Mutational analysis of a nanobody against a GNAT family N-acetyltransferase

The binder covers a surface made of strands, loop residues and a short helical stretch on a GNAT family N-acetyltransferase from Oceanospirillales. The surface mixes acidic, basic and nonpolar side chains. All structures and binding effects described here are computed, and none is measured.

Target sequence: MTLAQRPPFHEFLHLSDGVLALRHKCYLQGKAAMDRVPAYLFSIVHIASDQLIGEIDLRLEPTEYLQQYGGQMGYHIDTAYRGHRFAVRACLLLQEVAHTHGMTELWITCNPDNLASRRTCELIGATYVNKVKVPFASELYWRGDRFKCRYLWDLTQQHYMPA

Starting nanobody sequence: QVQLQESGGGLVQAGGSLRLSCTASGRTSSIIDTGWFRQAPGKEREFVATVNVYTGATDYADSVKGRFTISRDNAKNTVYLQMNSLKPEDTAVYYCAANRWGYGDYEEVYDYWGQGTQVTVSS

Predicted starting complex, target first:
């Protein structure tokens, strides 16, 4: 193993669609001792109001655990800003980040009863694959998750905000 | 909403030991890591130790490795920091913090913070 096993993070100064911007918050280097892969963490900014409205992350290594259960993207939108498809916009902005790292696909997971997250997956053009049971021996099980719906986001094509 | 309450701070002689506690209440099922940070007067807050409350995985700042041990008692929703071989430079306000992202050595991911407890190590 070498010092270069950390991925080189890139700076994204203009990651925006005119409604939202993704602003750098942290480069998360990953930690094998903590079972964490390298990841970007961005704040989500609503441009017109200059308000931070949430956060979104992109995990750079598609381990088996992430492909099956954890997913490679996660986000949170503050309650006051929900219902405007801001999660959809934030996910679509991550395409540039994923493409810069040569990613041709991303795995996204959500709990079956999280209808908003499943809708977001559909609106960004991800494809439902299956539902899997969360293993008893996993971190997710002990957080309270029992099943995950798995979506595959094919990044060999560009996805756009739906009409 | 998560509330964190620290206890166990105080005055101790160099070379001594102290045990800090952090008890979580509220929506504790959202917590992934619980950790300790410290801030000495005039200095920036720095990472001390973290534990994943589900897996038990731990990490420590280099300055405390071998002297401090973080542990958990899930039945009590409590995380402990056992501080041994204390030095005057360990004097600081110690903050318990919790996050829902993982990556417990990164201050930026912590959403919930206690009010802090003073640790003073005299020469």
């Amino acid at each position: 193993m070498t010092l270069a096993q950390r991925p080189p993070f890139h700076e994204f100064l203009h990651l925006s669609d005119g409604v939202l911007a993704l602003r750098h918050k942290c480069y998360l280097q990953g930690k094998a001792a903590m079972d964490r892969v390298p990841a970007y963490l961005f704040s989500i900014v609503h441009i017109a109001s200059d308000q931070l409205i949430g956060e979104i992350d992109l995990r750079l290594e598609p381990t088996e655990y992430l492909q099956q259960y954890g997913g490679q993207m996660g986000y949170h939108i503050d309650t006051a800003y929900r219902g405007h498809r801001f999660a959809v916009r934030a996910c679509l902005l991550l395409q540039e980040v994923a493409h810069t790292h040569g990613m041709t696909e991303l795995w996204i997971t959500c709990n079956p009863d999280n209808l908003a997250s499943r809708r977001t997956c559909e609106l960004i053009g991800a494809t439902y694959v299956n539902k899997v049971k969360v293993p008893f021996a996993s971190e997710l099980y002990w957080r309270g998750d029992r099943f995950k719906c798995r979506y595959l986001w094919d990044l060999t094509q560009q996805h756009y905000m739906p009409a | 909403q998560v509330q964190l309450q620290e206890s166990g701070g105080g005055l101790v002689q160099a070379g001594g030991s102290l045990r800090l506690s952090c008890t979580a209440s509220g929506r504790t099922s959202s917590i992934i890591d619980t950790g300790w940070f410290r801030q000495a007067p005039g200095k920036e807050r720095e990472f001390v130790a973290t534990v994943n409350v589900y897996t038990g995985a731990t990490d420590y700042a280099d300055s405390v490795k071998g002297r401090f041990t973080i542990s958990r008692d899930n039945a009590k929703n409590t995380v402990y920091l056992q501080m041994n071989s204390l030095k005057p430079e360990d004097t600081a306000v110690y903050y318990c913090a919790a996050n829902r992202w993982g990556y417990g050595d990164y201050e930026e991911v912590y959403d919930y913070w206690g009010q802090g407890t003073q640790v003073t190590v005299s020469s």

Residues are numbered sequentially along each chain, without an antibody numbering scheme. At the outset, the binder's CDR1 and CDR2 face target E139, W142 and R143 in the helix, and CDR2 also reaches target loop residues K31 and M34. CDR3 lies across target C26, L28, Q29, R36, V37, E55 and D57. Each mutant is made from, and compared with, the parent sequence, meaning the best design up to that point.

The A57R mutant, altered in CDR2, is set against the starting sequence, and its predicted binding is superior. Alanine only packs against target M34. Arginine keeps that contact and adds a salt bridge to target D35, which plausibly accounts for the gain. A57R enters the parent sequence.

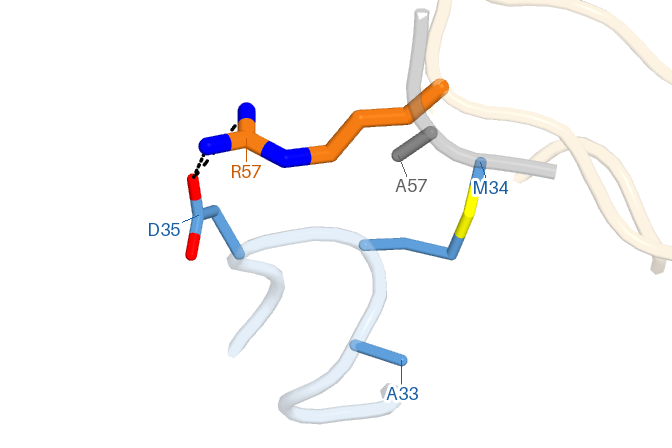
A57R beside target M34 and D35, with the old side chain in gray, the new one in orange and target residues in blue. These views use one predicted model apiece and draw its polar contacts as dashes; the discussion ignores those that don't recur across predictions.

Once D111E is made in CDR3, the modelled interaction with the target is weakened. Both aspartate and glutamate sit near the like charge of target E55. The longer side chain may aggravate that repulsion, and D111 is retained.

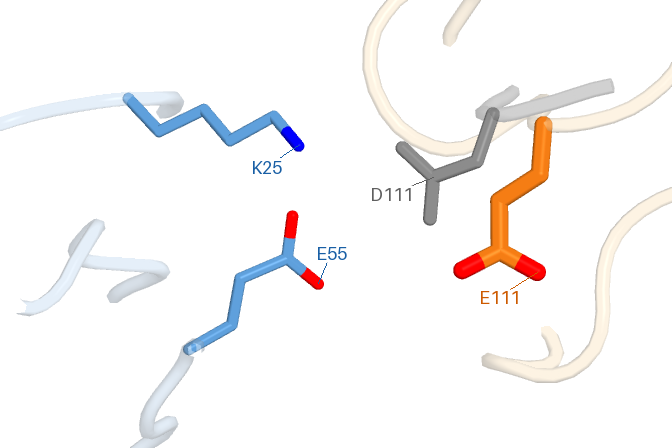
D111E with target K25 and E55.

After I32E in CDR1, the predicted affinity is about the same. Packing against target R143 gives way to a marginal contact with target R59, while binder D105 gains a salt bridge to target R36. These changes may offset one another, and the mutation is not adopted.

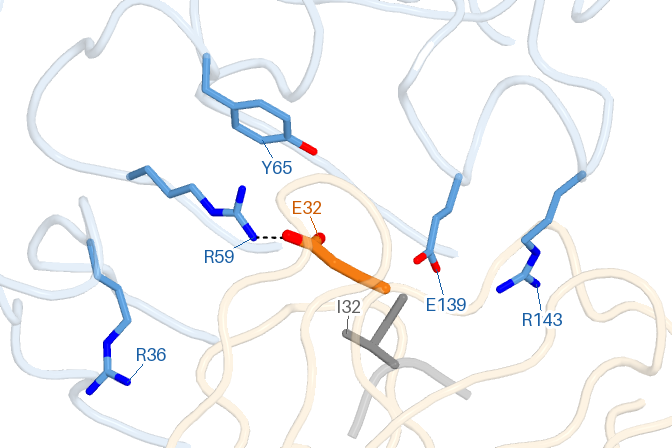
I32E with target R36, R59, E139 and R143.

The binder with Y54I in CDR2 is predicted to underperform the parent sequence. Tyrosine packs against target W142 and R143, whereas isoleucine contacts target E139 and R143 and misses the tryptophan. A broad aromatic ring probably covers this part of the helix better than a short branched chain, and Y54 stays.

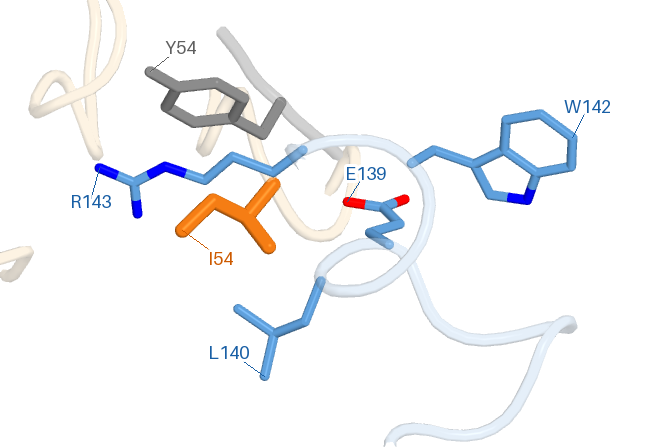
Y54I with target E139, W142 and R143.

The I32K+T55I mutant is compared with the parent sequence, and its computed binding is judged better. In CDR1, K32 trades packing on target R143 for packing and a salt bridge with target E139, although it lies near the like charge of target R59. In CDR2, I55 packs against E139 as threonine did. Binder Y54 now also touches E139, and binder R57 gains a hydrogen bond to the backbone of target M34. Neither mutation is tested alone, so the credit cannot be divided. Both are carried forward.

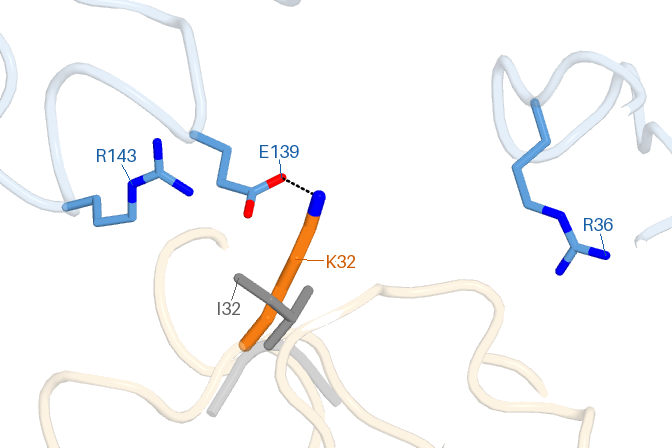
I32K with target R36, E139 and R143.

The Y54R+I55F mutant's predicted grip on the target is looser than before. R54 makes no stable contact, F55 moves onto target W142 and R143, which the tyrosine had covered, and the binder shifts position. Binder K32 loses its salt bridge to target E139, and binder N52 loses its hydrogen bond to the same residue. New CDR3 contacts apparently fail to compensate, and the pair is discarded.

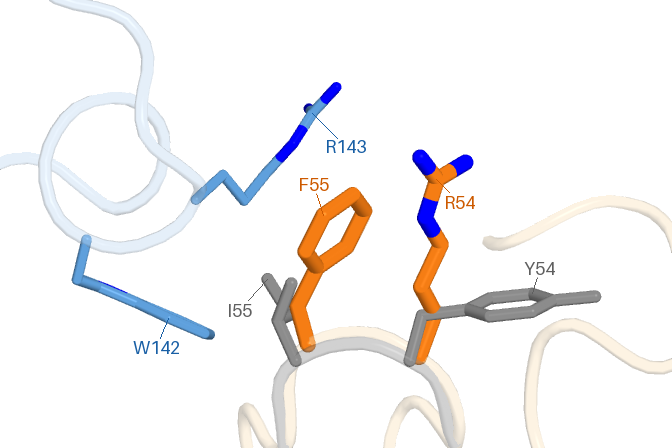
Y54R+I55F with target W142 and R143, the old binder laid onto the new pose.

The S30I+K32N mutant, altered twice in CDR1, is set against the parent sequence, and the two are essentially indistinguishable in predicted binding. Position 30 has no persistent contact with either side chain. N32 only grazes target E139, giving up the salt bridge but also removing the positive charge near target R59. This suggests that the lysine's salt bridge is dispensable. The parent sequence is unchanged.

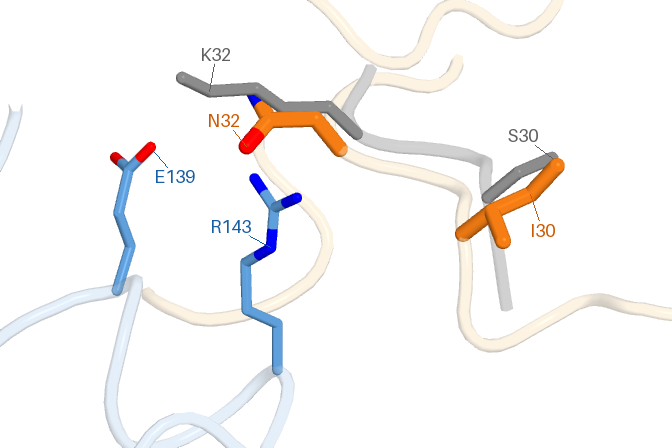
S30I+K32N with target E139 and R143.

Once D59F+Y103D is made, the modelled interaction is severely undermined. In CDR2, F59 packs against target K31 and M34 but cannot form the aspartate's salt bridge to K31. In CDR3, D103 still touches target L28 and R36 and gains a salt bridge to R36, but loses the tyrosine's hydrogen bond to the backbone of target V37. The new charge pair evidently does not make up for the losses, and neither mutation is kept.

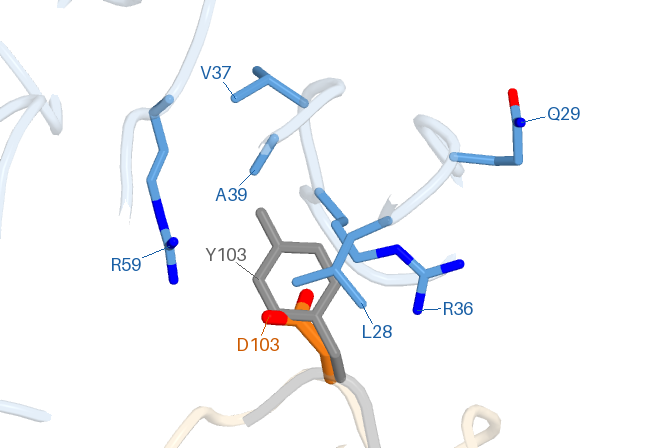
Y103D with target L28, R36 and V37.

After Y106R in CDR3, the predicted affinity is lower. Tyrosine packs against target C26, L28 and Q29 and hydrogen-bonds to the Q29 backbone. Arginine keeps only the L28 packing and bonds to the backbone of target Y27 instead. Binder R100 also loses a hydrogen bond to target H76. Y106 remains in place.

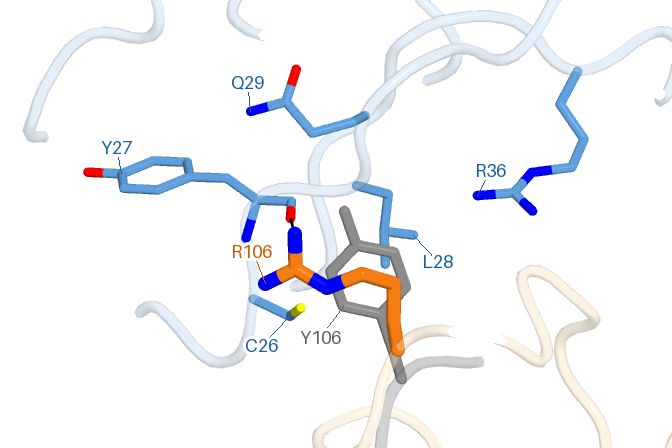
Y106R with target C26, Y27, L28 and Q29.

The binder with E108Q in CDR3 roughly matches the parent sequence in computed binding. Glutamate and glutamine both pack against target C26, so the negative charge appears to contribute little here. The mutation is not adopted.

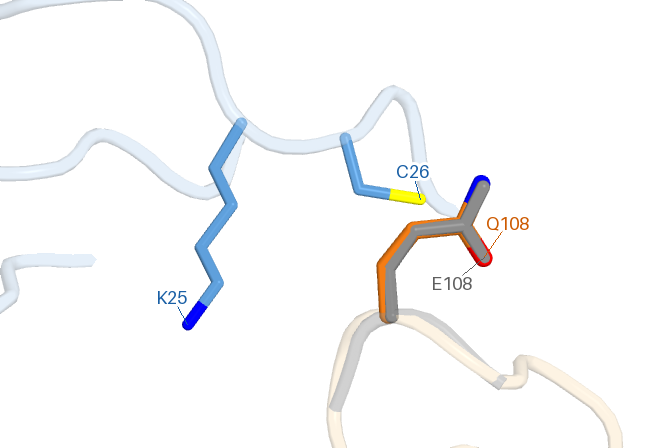
E108Q with target K25 and C26.

The Y106N mutant is compared with the parent sequence, and its predicted binding is judged about equivalent. Asparagine loses the ring's packing and the bond to target Q29, and hydrogen-bonds to the backbone of target Y27, as arginine did. Its own contacts do not explain why it fares better than arginine. One possibility is that a positive charge is unwelcome near target R36. The parent sequence keeps Y106.

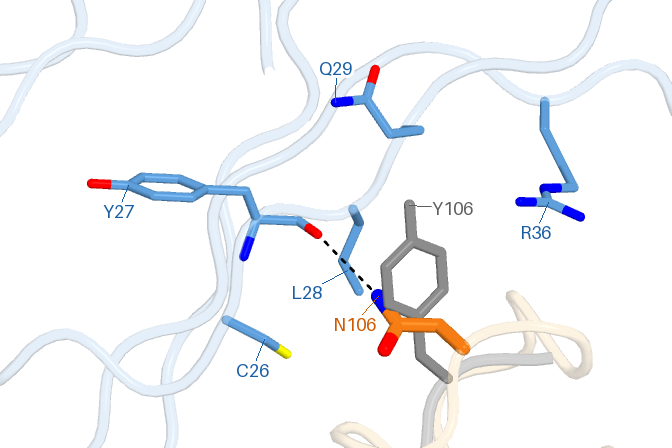
Y106N with target Y27, L28, Q29 and R36.

The D59L+Y103F mutant's modelled grip is looser than before. L59 retains packing on target M34 without the salt bridge to target K31. F103 packs against target L28, R36 and A39 but lacks the hydroxyl needed to bond to the V37 backbone. Binder R57 also loses its salt bridge to target D35. Nonpolar packing seems a poor substitute for these polar contacts, although the two mutations are not separated. Both are dropped.

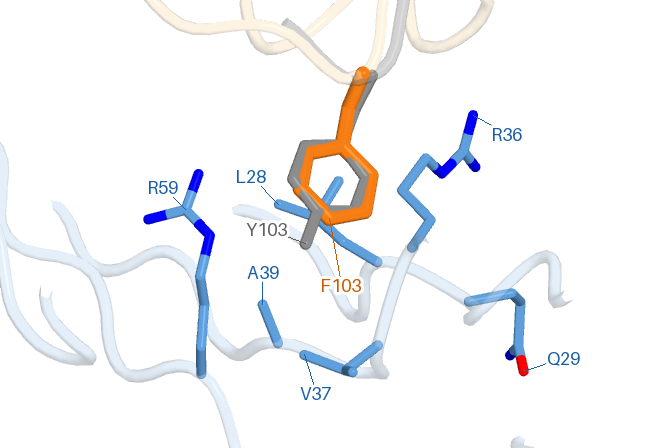
Y103F with target L28, R36, V37 and A39.

The E108R+D111L mutant, altered twice in CDR3, is set against the parent sequence, and its predicted binding is far inferior. Removing the acid near target E55 might seem helpful, but no reliable binding pose emerges, so contacts cannot explain the result. The arginine could be repelled by target K25, or the leucine could disturb the CDR3 conformation. The pair is rejected.

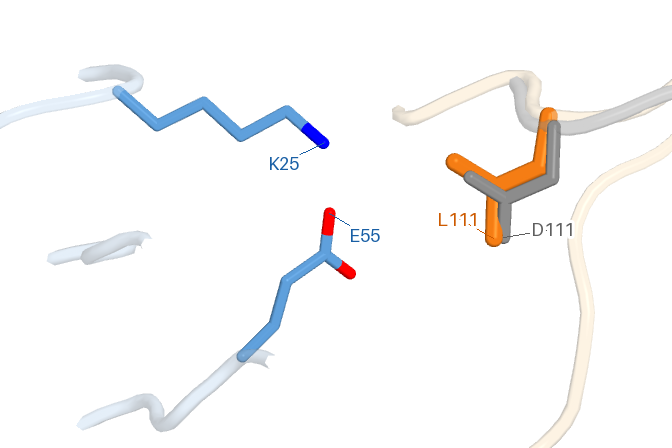
D111L with target K25 and E55, the mutant laid onto the earlier design's pose.

Once W101K is made in CDR3, the modelled interaction is strengthened. Tryptophan packs against target L41, E55, D57, G74 and Y75 and hydrogen-bonds to E55. Lysine keeps the L41 packing and forms a salt bridge with E55. Binder E108 gains packing and a backbone hydrogen bond with target K25, while binder R57 loses its salt bridge to target D35. In this acidic patch, a complementary charge appears to be worth more than broad packing. W101K joins the parent sequence.

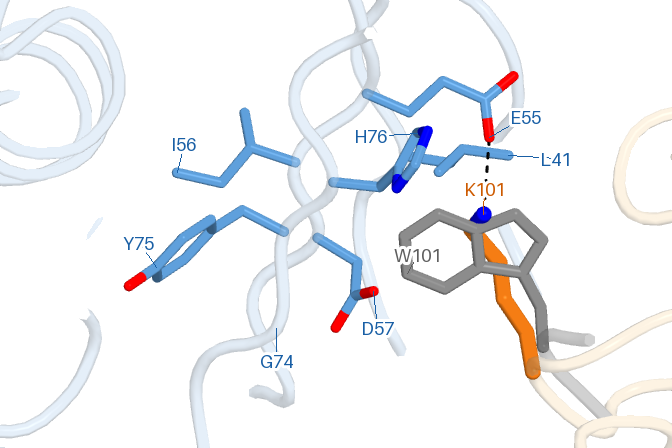
W101K with target L41, E55, D57, G74 and Y75.

After Y106G, the predicted affinity is much lower. The tyrosine's contacts with target C26, L28 and Q29 have no side chain to replace them, and the binder cannot be placed with confidence. Because asparagine was tolerated in the previous parent sequence, lost ring packing is unlikely to be the whole cause. Glycine offers no side-chain hydrogen bond and may make CDR3 too flexible. It is not kept.

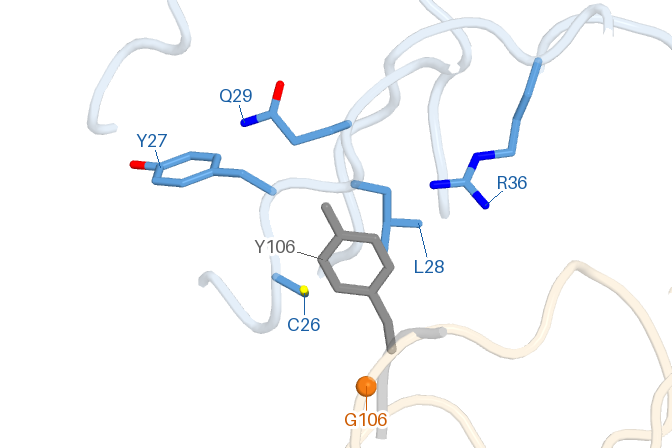
Y106G with target C26, L28 and Q29, the mutant laid onto the earlier design's pose.

The binder with D59W+Y106K is predicted to underperform the parent sequence by a wide margin. W59 packs against target M34 in place of the salt bridge to target K31. K106 touches only target L28 and makes no backbone hydrogen bond, and binder E108 loses its packing on target K25. The result agrees with earlier losses involving position 59 or a positive charge at 106, but cannot be assigned to either. Both mutations are discarded.

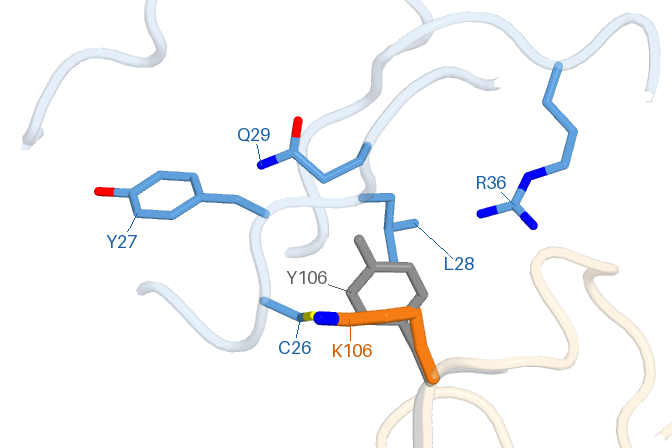
Y106K with target C26, L28, Q29 and R36.

The R57W+Y103I mutant is compared with the parent sequence, and its computed binding is judged far worse. The mutations remove the side chains that hydrogen-bond to the backbones of target M34 and V37. Loss of these anchors is a plausible cause, but without a dependable pose the new contacts are unknown. The parent sequence stands.

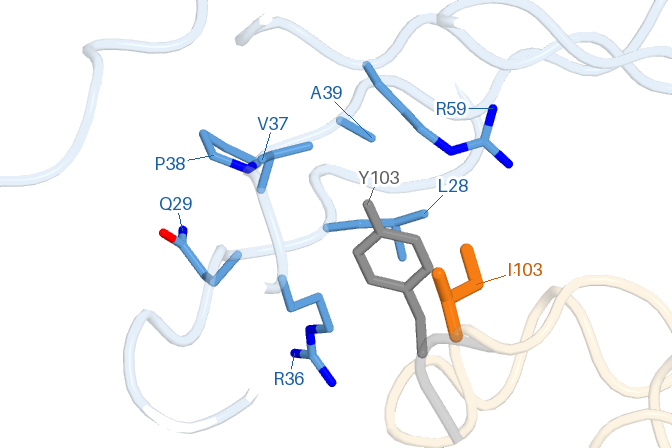
Y103I with target L28, R36 and V37, the mutant laid onto the earlier design's pose.

The best design overall is I32K+T55I+A57R+W101K. It is predicted to bind far better than the starting nanobody, and its interface is modelled with confidence.

Final sequence: QVQLQESGGGLVQAGGSLRLSCTASGRTSSIKDTGWFRQAPGKEREFVATVNVYIGRTDYADSVKGRFTISRDNAKNTVYLQMNSLKPEDTAVYYCAANRKGYGDYEEVYDYWGQGTQVTVSS

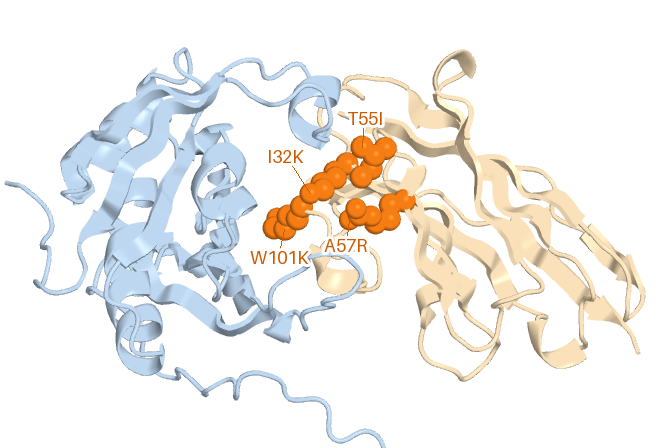
The final complex, with the target in pale blue, the binder in pale orange and the side chains that differ from the start as orange spheres.

The predictions favor a binder that matches this target's charges and hydrogen-bonds to its exposed backbone. The clearest individual gains come from lysine at binder position 101, opposite target E55, and arginine at 57, which packs on target M34 and bonds to its backbone in the final design. At the helix, they favor an aromatic Y54 against target W142 and R143, with binder N52, I55 and K32 around target E139, although position 32 is permissive. They also favor keeping binder D59 and D105 paired with target K31, and Y103 bonded to the backbone of target V37, with the caveat that D105 is never varied and positions 59 and 103 change only in double mutants.

Binder position 106 suits tyrosine or asparagine, both neutral and able to bond to the target backbone, and position 108 accepts glutamate or glutamine. The changes predicted to be best avoided are glycine or a positive charge at 106, loss of the ring at 54, hydrophobic replacements for D59, loss of the tyrosine at 103, a longer acid at 111, and the E108R+D111L pair.